# Fitting a nanobody to ribosomal protein uS8

How do you cover a surface that is both oily and charged? Our site on the bacterial small ribosomal subunit protein uS8 mixes leucines, isoleucines and a phenylalanine with acidic and basic side chains. The oily groups shed water gladly, while the charges resist.

The target sequence: MSVVSDPVADMLTRIRNANKMRHKSLSVPASKLKLEITRILKDEGFIREYKYKEDNKQGQLTIFSSWR

The starting nanobody: EVQLLESGGGEVQPGGSLRLSCAASGFTLSSSIMSWYRQAPGKQREWVSTILYNGTAEYAESVKGRFTISRDNAKNTLYLQMSSLRAEDTAVYYCAKLTIRLNTPDGGLGFKYYWGQGTLVTVKP

The two are predicted to dock like this:
Amino acid sequence: MSVVSDPVADMLTRIRNANKMRHKSLSVPASKLKLEITRILKDEGFIREYKYKEDNKQGQLTIFSSWR
Amino acid sequence: EVQLLESGGGEVQPGGSLRLSCAASGFTLSSSIMSWYRQAPGKQREWVSTILYNGTAEYAESVKGRFTISRDNAKNTLYLQMSSLRAEDTAVYYCAKLTIRLNTPDGGLGFKYYWGQGTLVTVKP
């Protein structure tokens, strides 16, 4: 049942929770996988936009909701 | 019906290599999000590596530089090439498919894992 350090499932859960709470955006530490999955979600119209911001670490990925 | 069958596990000495295979049926592997996980006795199942449909791959920090995820689209088969194996790599290795569904009532996003049966890798002390 429990899976440790699952970066994709963690991000998808956060996106689902943010949508349920009607938050306009959320931020997670970036990675190549997360960026590509986020791009797919934008291309499918599920999210409105995303932005990547370089920091002194892995970078930050901000995801903007497409809900109405 | 989604089916995943792992093979290639076995015993190996430290520093050795193995290649695991995961034969997929019931879906097109090349258009899917595919992963390897592992579970040592008495421990939680942990993420090892993921490959996306476009070839983008990532690895857990503990296996970076030693493991390579890949696939053969013609054979609908996922691979994990393991090298420089260590005792802590001993585990049952699982192939997994992540399915994402959009626009669900619960918050517009659902996802589910499909698991294989696992293949045991033992790195001898």

Every structure here is modeled, and each verdict on binding is a prediction from a computed interface score, not a measurement. Numbering runs sequentially along each chain rather than by an antibody scheme. Substitutions are always in the nanobody, and each mutant is built from, and compared with, the best design so far: the incumbent.

## 1. Y53→P, T56→I, L102→F

We begin with Y53→P and T56→I in CDR2 and L102→F in CDR3, and the mutant is superior by the score. Proline gives up tyrosine's hydrogen bonds to target E36 and R39, but I56 reaches target E36 and F102 adds target L41. Broader packing may outweigh the lost bonds. All three substitutions carry forward.

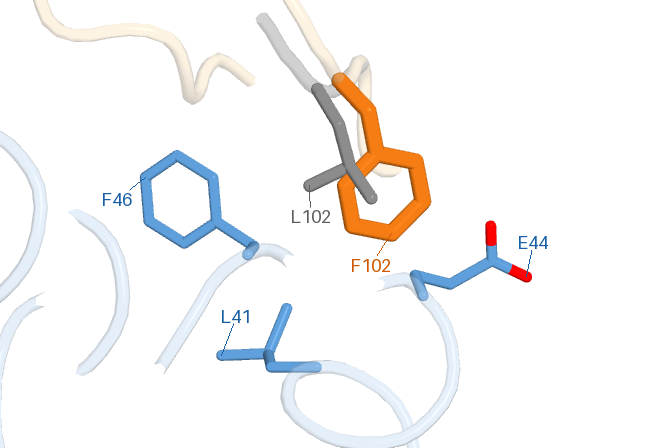
L102→F, with the old side chain gray, the new one orange, and target L41, E44 and F46 blue. Only one of the repeated predictions is pictured each time, with dashes for its possible hydrogen bonds; the discussion ignores those that don't recur across predictions.

## 2. G108→T, F111→I

Two CDR3 substitutions, G108→T and F111→I, prove inferior by the score. Threonine meets target R16 and isoleucine adds target V8, yet binder F102 loses target L41 and E44. Perhaps local gains disturb the rest of the loop.

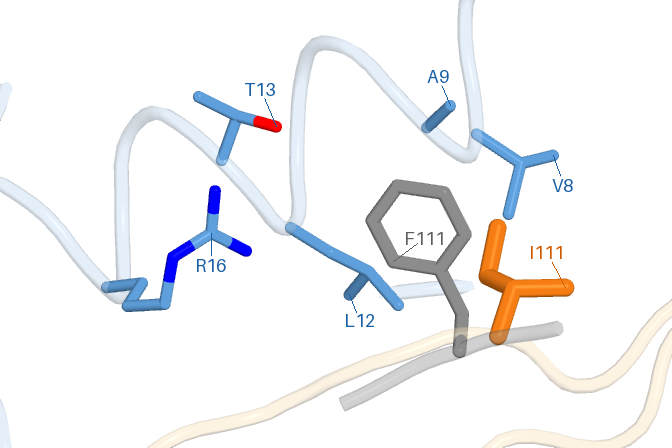
F111→I beside target V8, A9, L12, T13 and R16.

## 3. I56→T, F102→L

Now I56→T and F102→L restore two starting residues, and the score rates this inferior. Their contacts shrink to target K32 and F46, respectively. Since P53 remains, at least one of the larger side chains seems to earn its place.

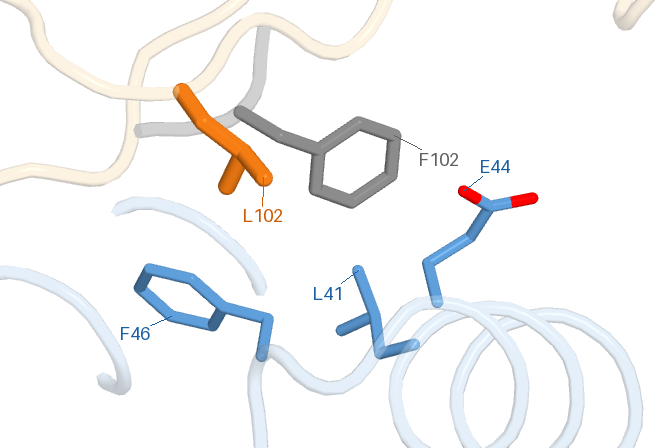
F102→L with target L41, E44 and F46.

## 4. I33→V, L98→P

Pair I33→V in CDR1 with L98→P in CDR3, and the result is far inferior by the score. The original residues touch target I37 and V8, but the mutant cannot be placed reliably. Proline restricts the backbone and lacks an amide hydrogen, so it may distort the base of CDR3.

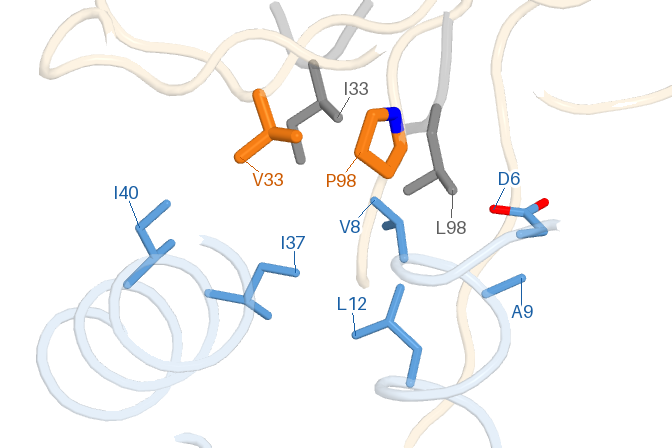
L98→P and I33→V near target V8, L12 and I37.

## 5. F102→Y, F111→R

With F102→Y and F111→R, the mutant is inferior by the score. Tyrosine keeps the same partners. Arginine still lies against target A9 and L12 and hydrogen-bonds to T13, but brings positive charge near target R16. Repulsion is a plausible cost.

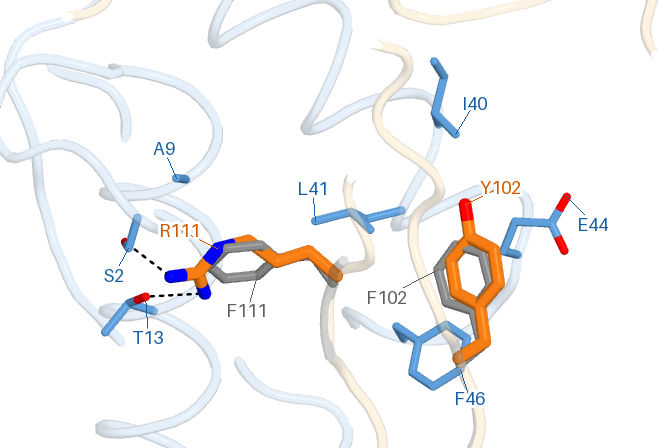
F111→R and F102→Y among target A9, T13, L41, E44 and F46.

## 6. N54→S, G108→D

By the score, N54→S with G108→D is inferior. In CDR2, asparagine hydrogen-bonds to target E36, which the shorter serine scarcely reaches. Aspartate, like the glycine before it, only grazes target F46 and finds no charged partner. Either change could be responsible.

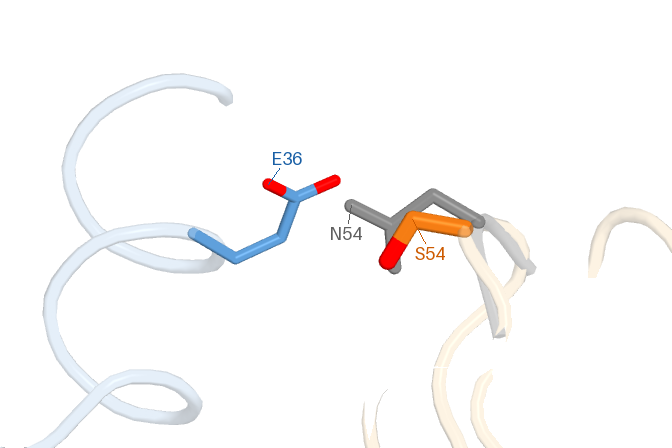
N54→S next to target E36.

## 7. L52→A, F102→R

Next come L52→A and F102→R, a superior combination by the score. Alanine surrenders target L33 and I37, while its CDR2 neighbors P53 and I56 pick up target I40 and L33. Arginine leaves target L41 and E44, stays against F46 and hydrogen-bonds to the G45 backbone. The benefit might come from that bond or from CDR2 settling differently. This becomes our incumbent.

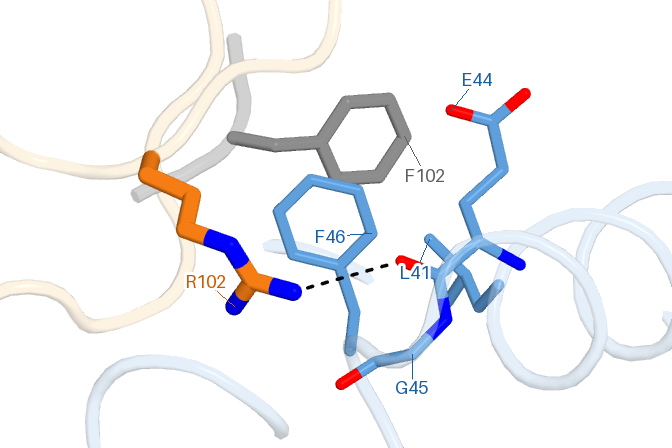
F102→R with target L41, E44, G45 and F46.

## 8. I100→T, L109→Y, F111→I

Changing CDR3 through I100→T, L109→Y and F111→I makes a mutant far inferior by the score. Threonine loses target L12 and L41, tyrosine trades target L12 and I15 for R16, and isoleucine retains only target L12. Together they appear to loosen the loop's hold on the oily patch.

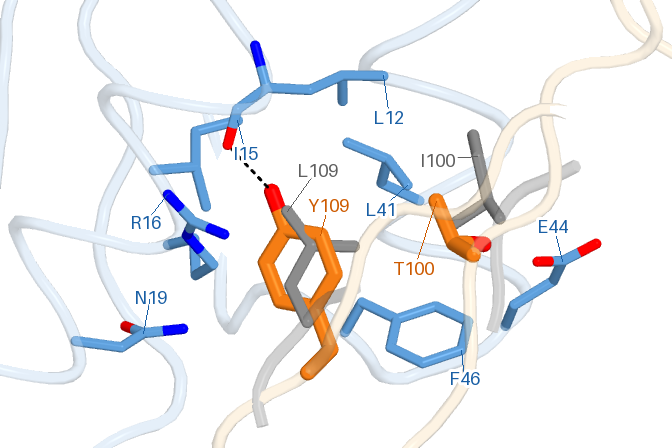
L109→Y and I100→T around target L12, I15, R16, L41 and F46.

## 9. I56→Y, E58→W, I100→W

What about I56→Y, E58→W and I100→W? The score finds them greatly inferior. W100 adds target I40, but Y56 hardly engages, and W58 forfeits glutamate's hydrogen bonds to target S31 and the L33 backbone. Aromatic bulk apparently cannot replace the fit it displaces.

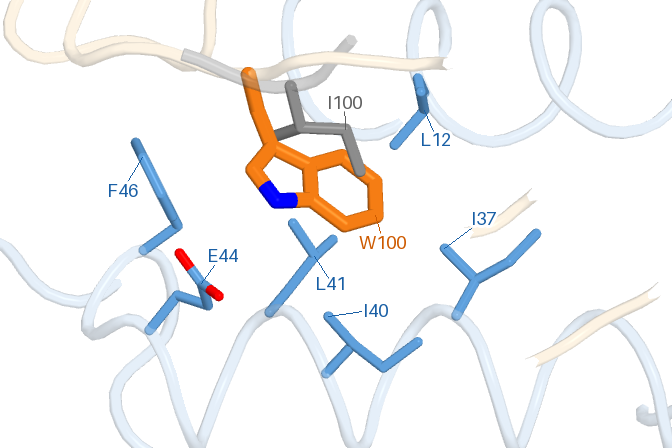
I100→W amid target L12, I40, L41 and F46.

## 10. I33→V, T50→V

The pair I33→V and T50→V is about level by the score, so the incumbent stays. V33 keeps target I37 and adds V8, while V50 rests on target L33 just as the similarly shaped threonine does. This tolerance points suspicion toward the proline in mutant 4.

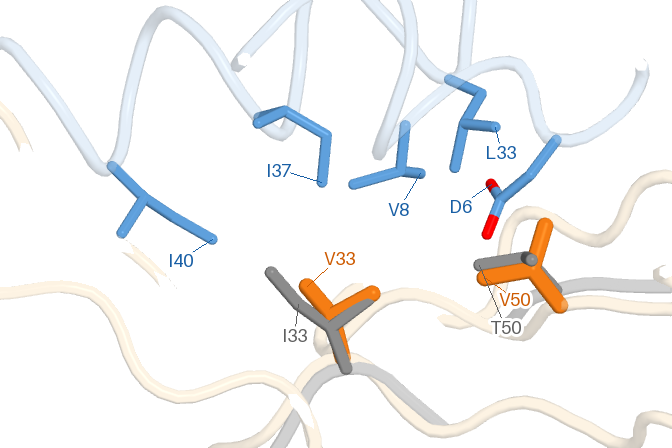
I33→V and T50→V beside target V8, L33 and I37.

## 11. S35→H, E58→L, L109→W

Together, S35→H, E58→L and L109→W are inferior by the score. Histidine in CDR1 reaches target V8, and tryptophan adds target R16 and L41. Leucine, however, cannot make glutamate's hydrogen bonds, and binder N54 loses its bond to target E36. The extra packing may not repay those polar losses.

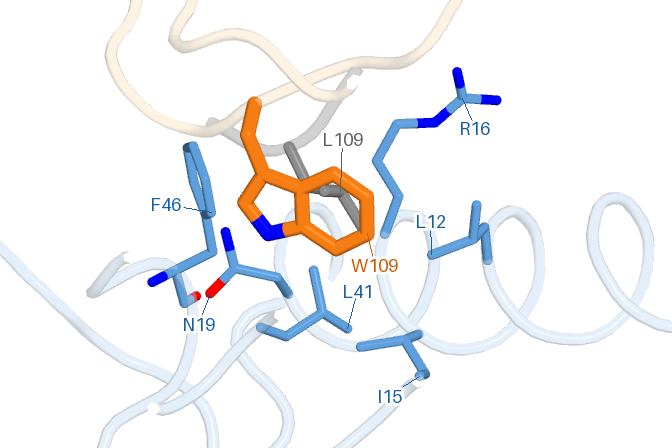
L109→W with target L12, I15, R16, L41 and F46.

## 12. S35→Y, L109→S, Y113→N

Here S35→Y, L109→S and Y113→N come out far inferior by the score. Y35 finds target V8, but small, polar S109 abandons target L12 and I15, and N113 loses the hydrogen bond to target D6. The nanobody shifts position, possibly because both CDR3 footholds go at once.

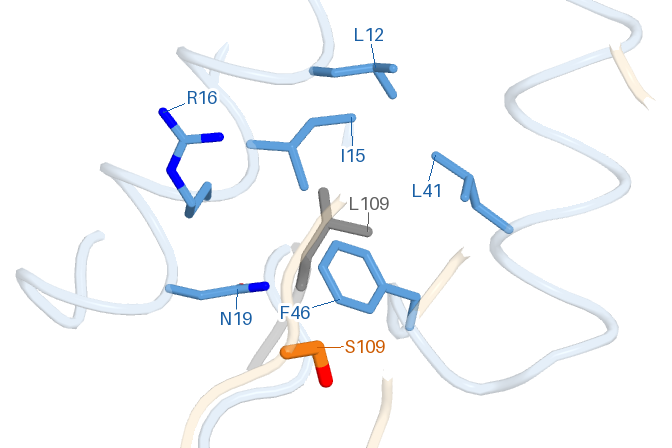
L109→S near target L12, I15, R16 and F46.

## 13. T50→D, R102→L

The score judges T50→D with R102→L inferior. Aspartate still touches target L33 but puts negative charge near target D6, while leucine cannot hydrogen-bond to target G45. Repulsion and the missing bond are both reasonable explanations.

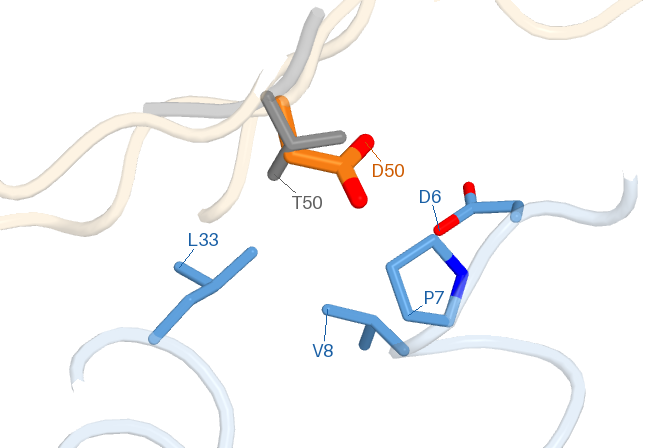
T50→D beside target D6, P7, V8 and L33.

## 14. I100→T, R102→Y

Combining I100→T and R102→Y yields an inferior mutant by the score. Threonine again lets go of target L12 and L41, suggesting that it is too small or polar here. Tyrosine gives up target G45 and F46 without finding a lasting partner.

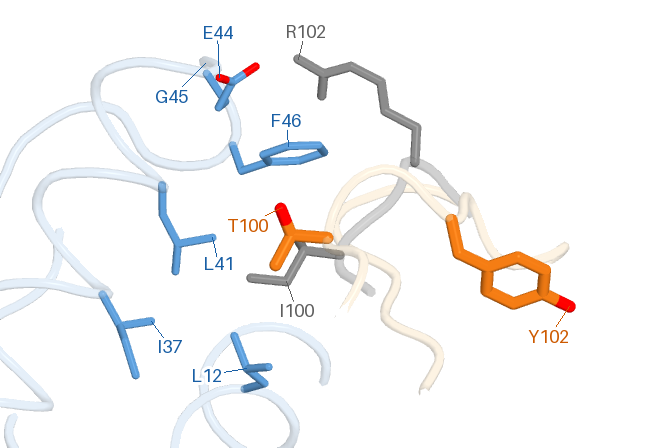
I100→T and R102→Y with target L12, L41, G45 and F46.

## 15. N54→S, I56→T, R102→L

Take N54→S, I56→T and R102→L, and you have a mutant far inferior by the score. Threonine loses target L33, and leucine loses the bond to target G45. Yet both serine and threonine hydrogen-bond to target E36, so the contacts do not fully explain so large a drop.

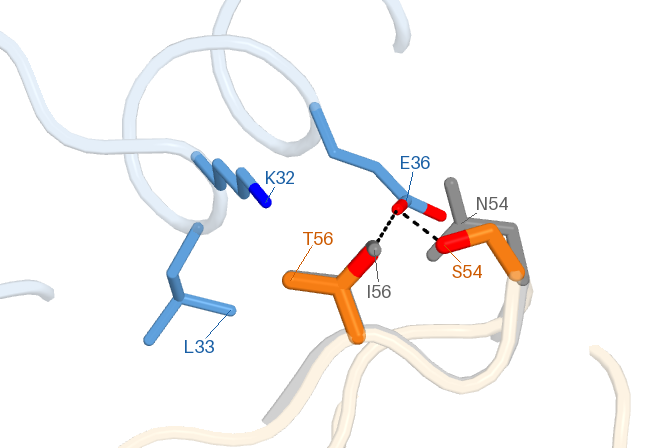
I56→T and N54→S alongside target K32, L33 and E36.

## 16. R101→Y, G110→D

In CDR3, R101→Y and G110→D are superior by the score. Position 101 merely brushes target F46 either way. Aspartate, however, forms a salt bridge with target R16 where glycine offers no stable contact, and binder L109 gains target L41. Charge pairing is the likeliest reason, though neither substitution is tested alone. Both join the incumbent.

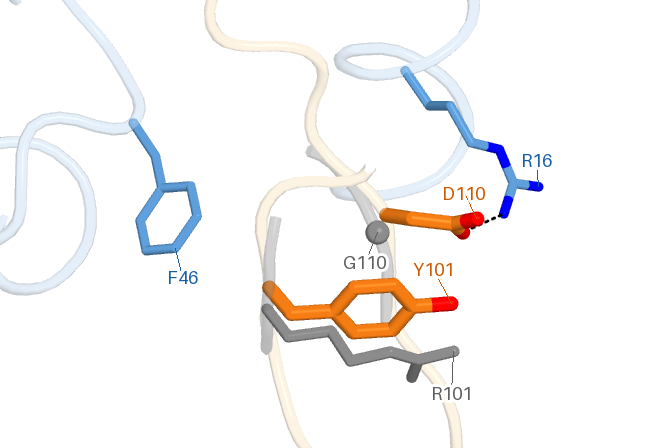
G110→D and R101→Y with target R16 and F46.

## 17. A57→S, Y113→F

With A57→S and Y113→F, the score is essentially unchanged. Position 57 in CDR2 has no steady partner before or after. Phenylalanine exchanges the hydrogen bond to target D6 for packing against A9, perhaps an even trade. We keep the incumbent.

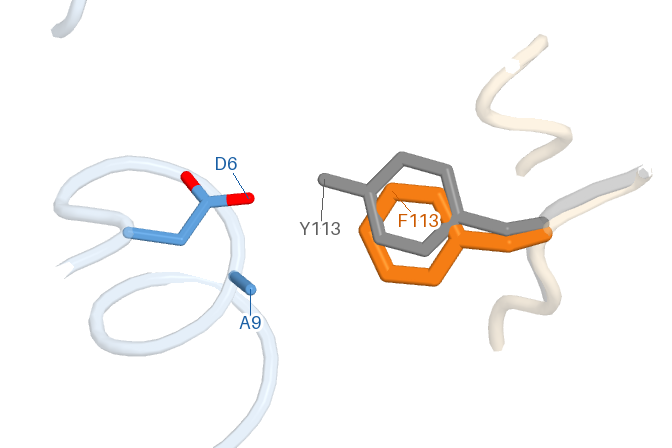
Y113→F next to target D6 and A9.

## What this target wants

Mutant 16 is our best design, far superior to the start in predicted binding. It carries L52→A, Y53→P, T56→I, R101→Y, L102→R and G110→D.

Its sequence: EVQLLESGGGEVQPGGSLRLSCAASGFTLSSSIMSWYRQAPGKQREWVSTIAPNGIAEYAESVKGRFTISRDNAKNTLYLQMSSLRAEDTAVYYCAKLTIYRNTPDGGLDFKYYWGQGTLVTVKP

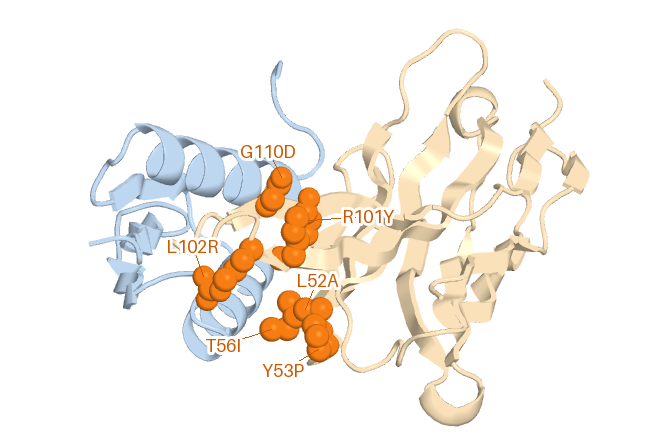
The final complex, with the target pale blue, the nanobody pale orange, and side chains that differ from the start as orange spheres.

Because substitutions arrive in groups, our lessons about single positions are inferences. The predictions favor a hydrophobic CDR3 center, with L98, I100, L109 and F111 gathered around target L12, and I100 and L109 also covering target L41 and F46. In CDR2, they favor compact A52 and P53, with nonpolar I56 against target K32 and L33.

Around that center, they favor matched polar partners: binder D110 for target R16, R102 for the target G45 backbone, N54 for target E36, and E58 for target S31. In the final model, binder D106 also pairs with target R22, and binder Y37 and Y113 hydrogen-bond to target D6.

Conservative changes at binder positions 33, 50, 57 and 113 appear tolerated. The predictions disfavor mutants with proline at 98, small polar residues at 100 or 109, hydrophobic replacements for E58, or like charges beside target D6 and R16. Nor do they reward mutants with big aromatics at 100 or 109: this site seems to prefer a close fit to sheer bulk.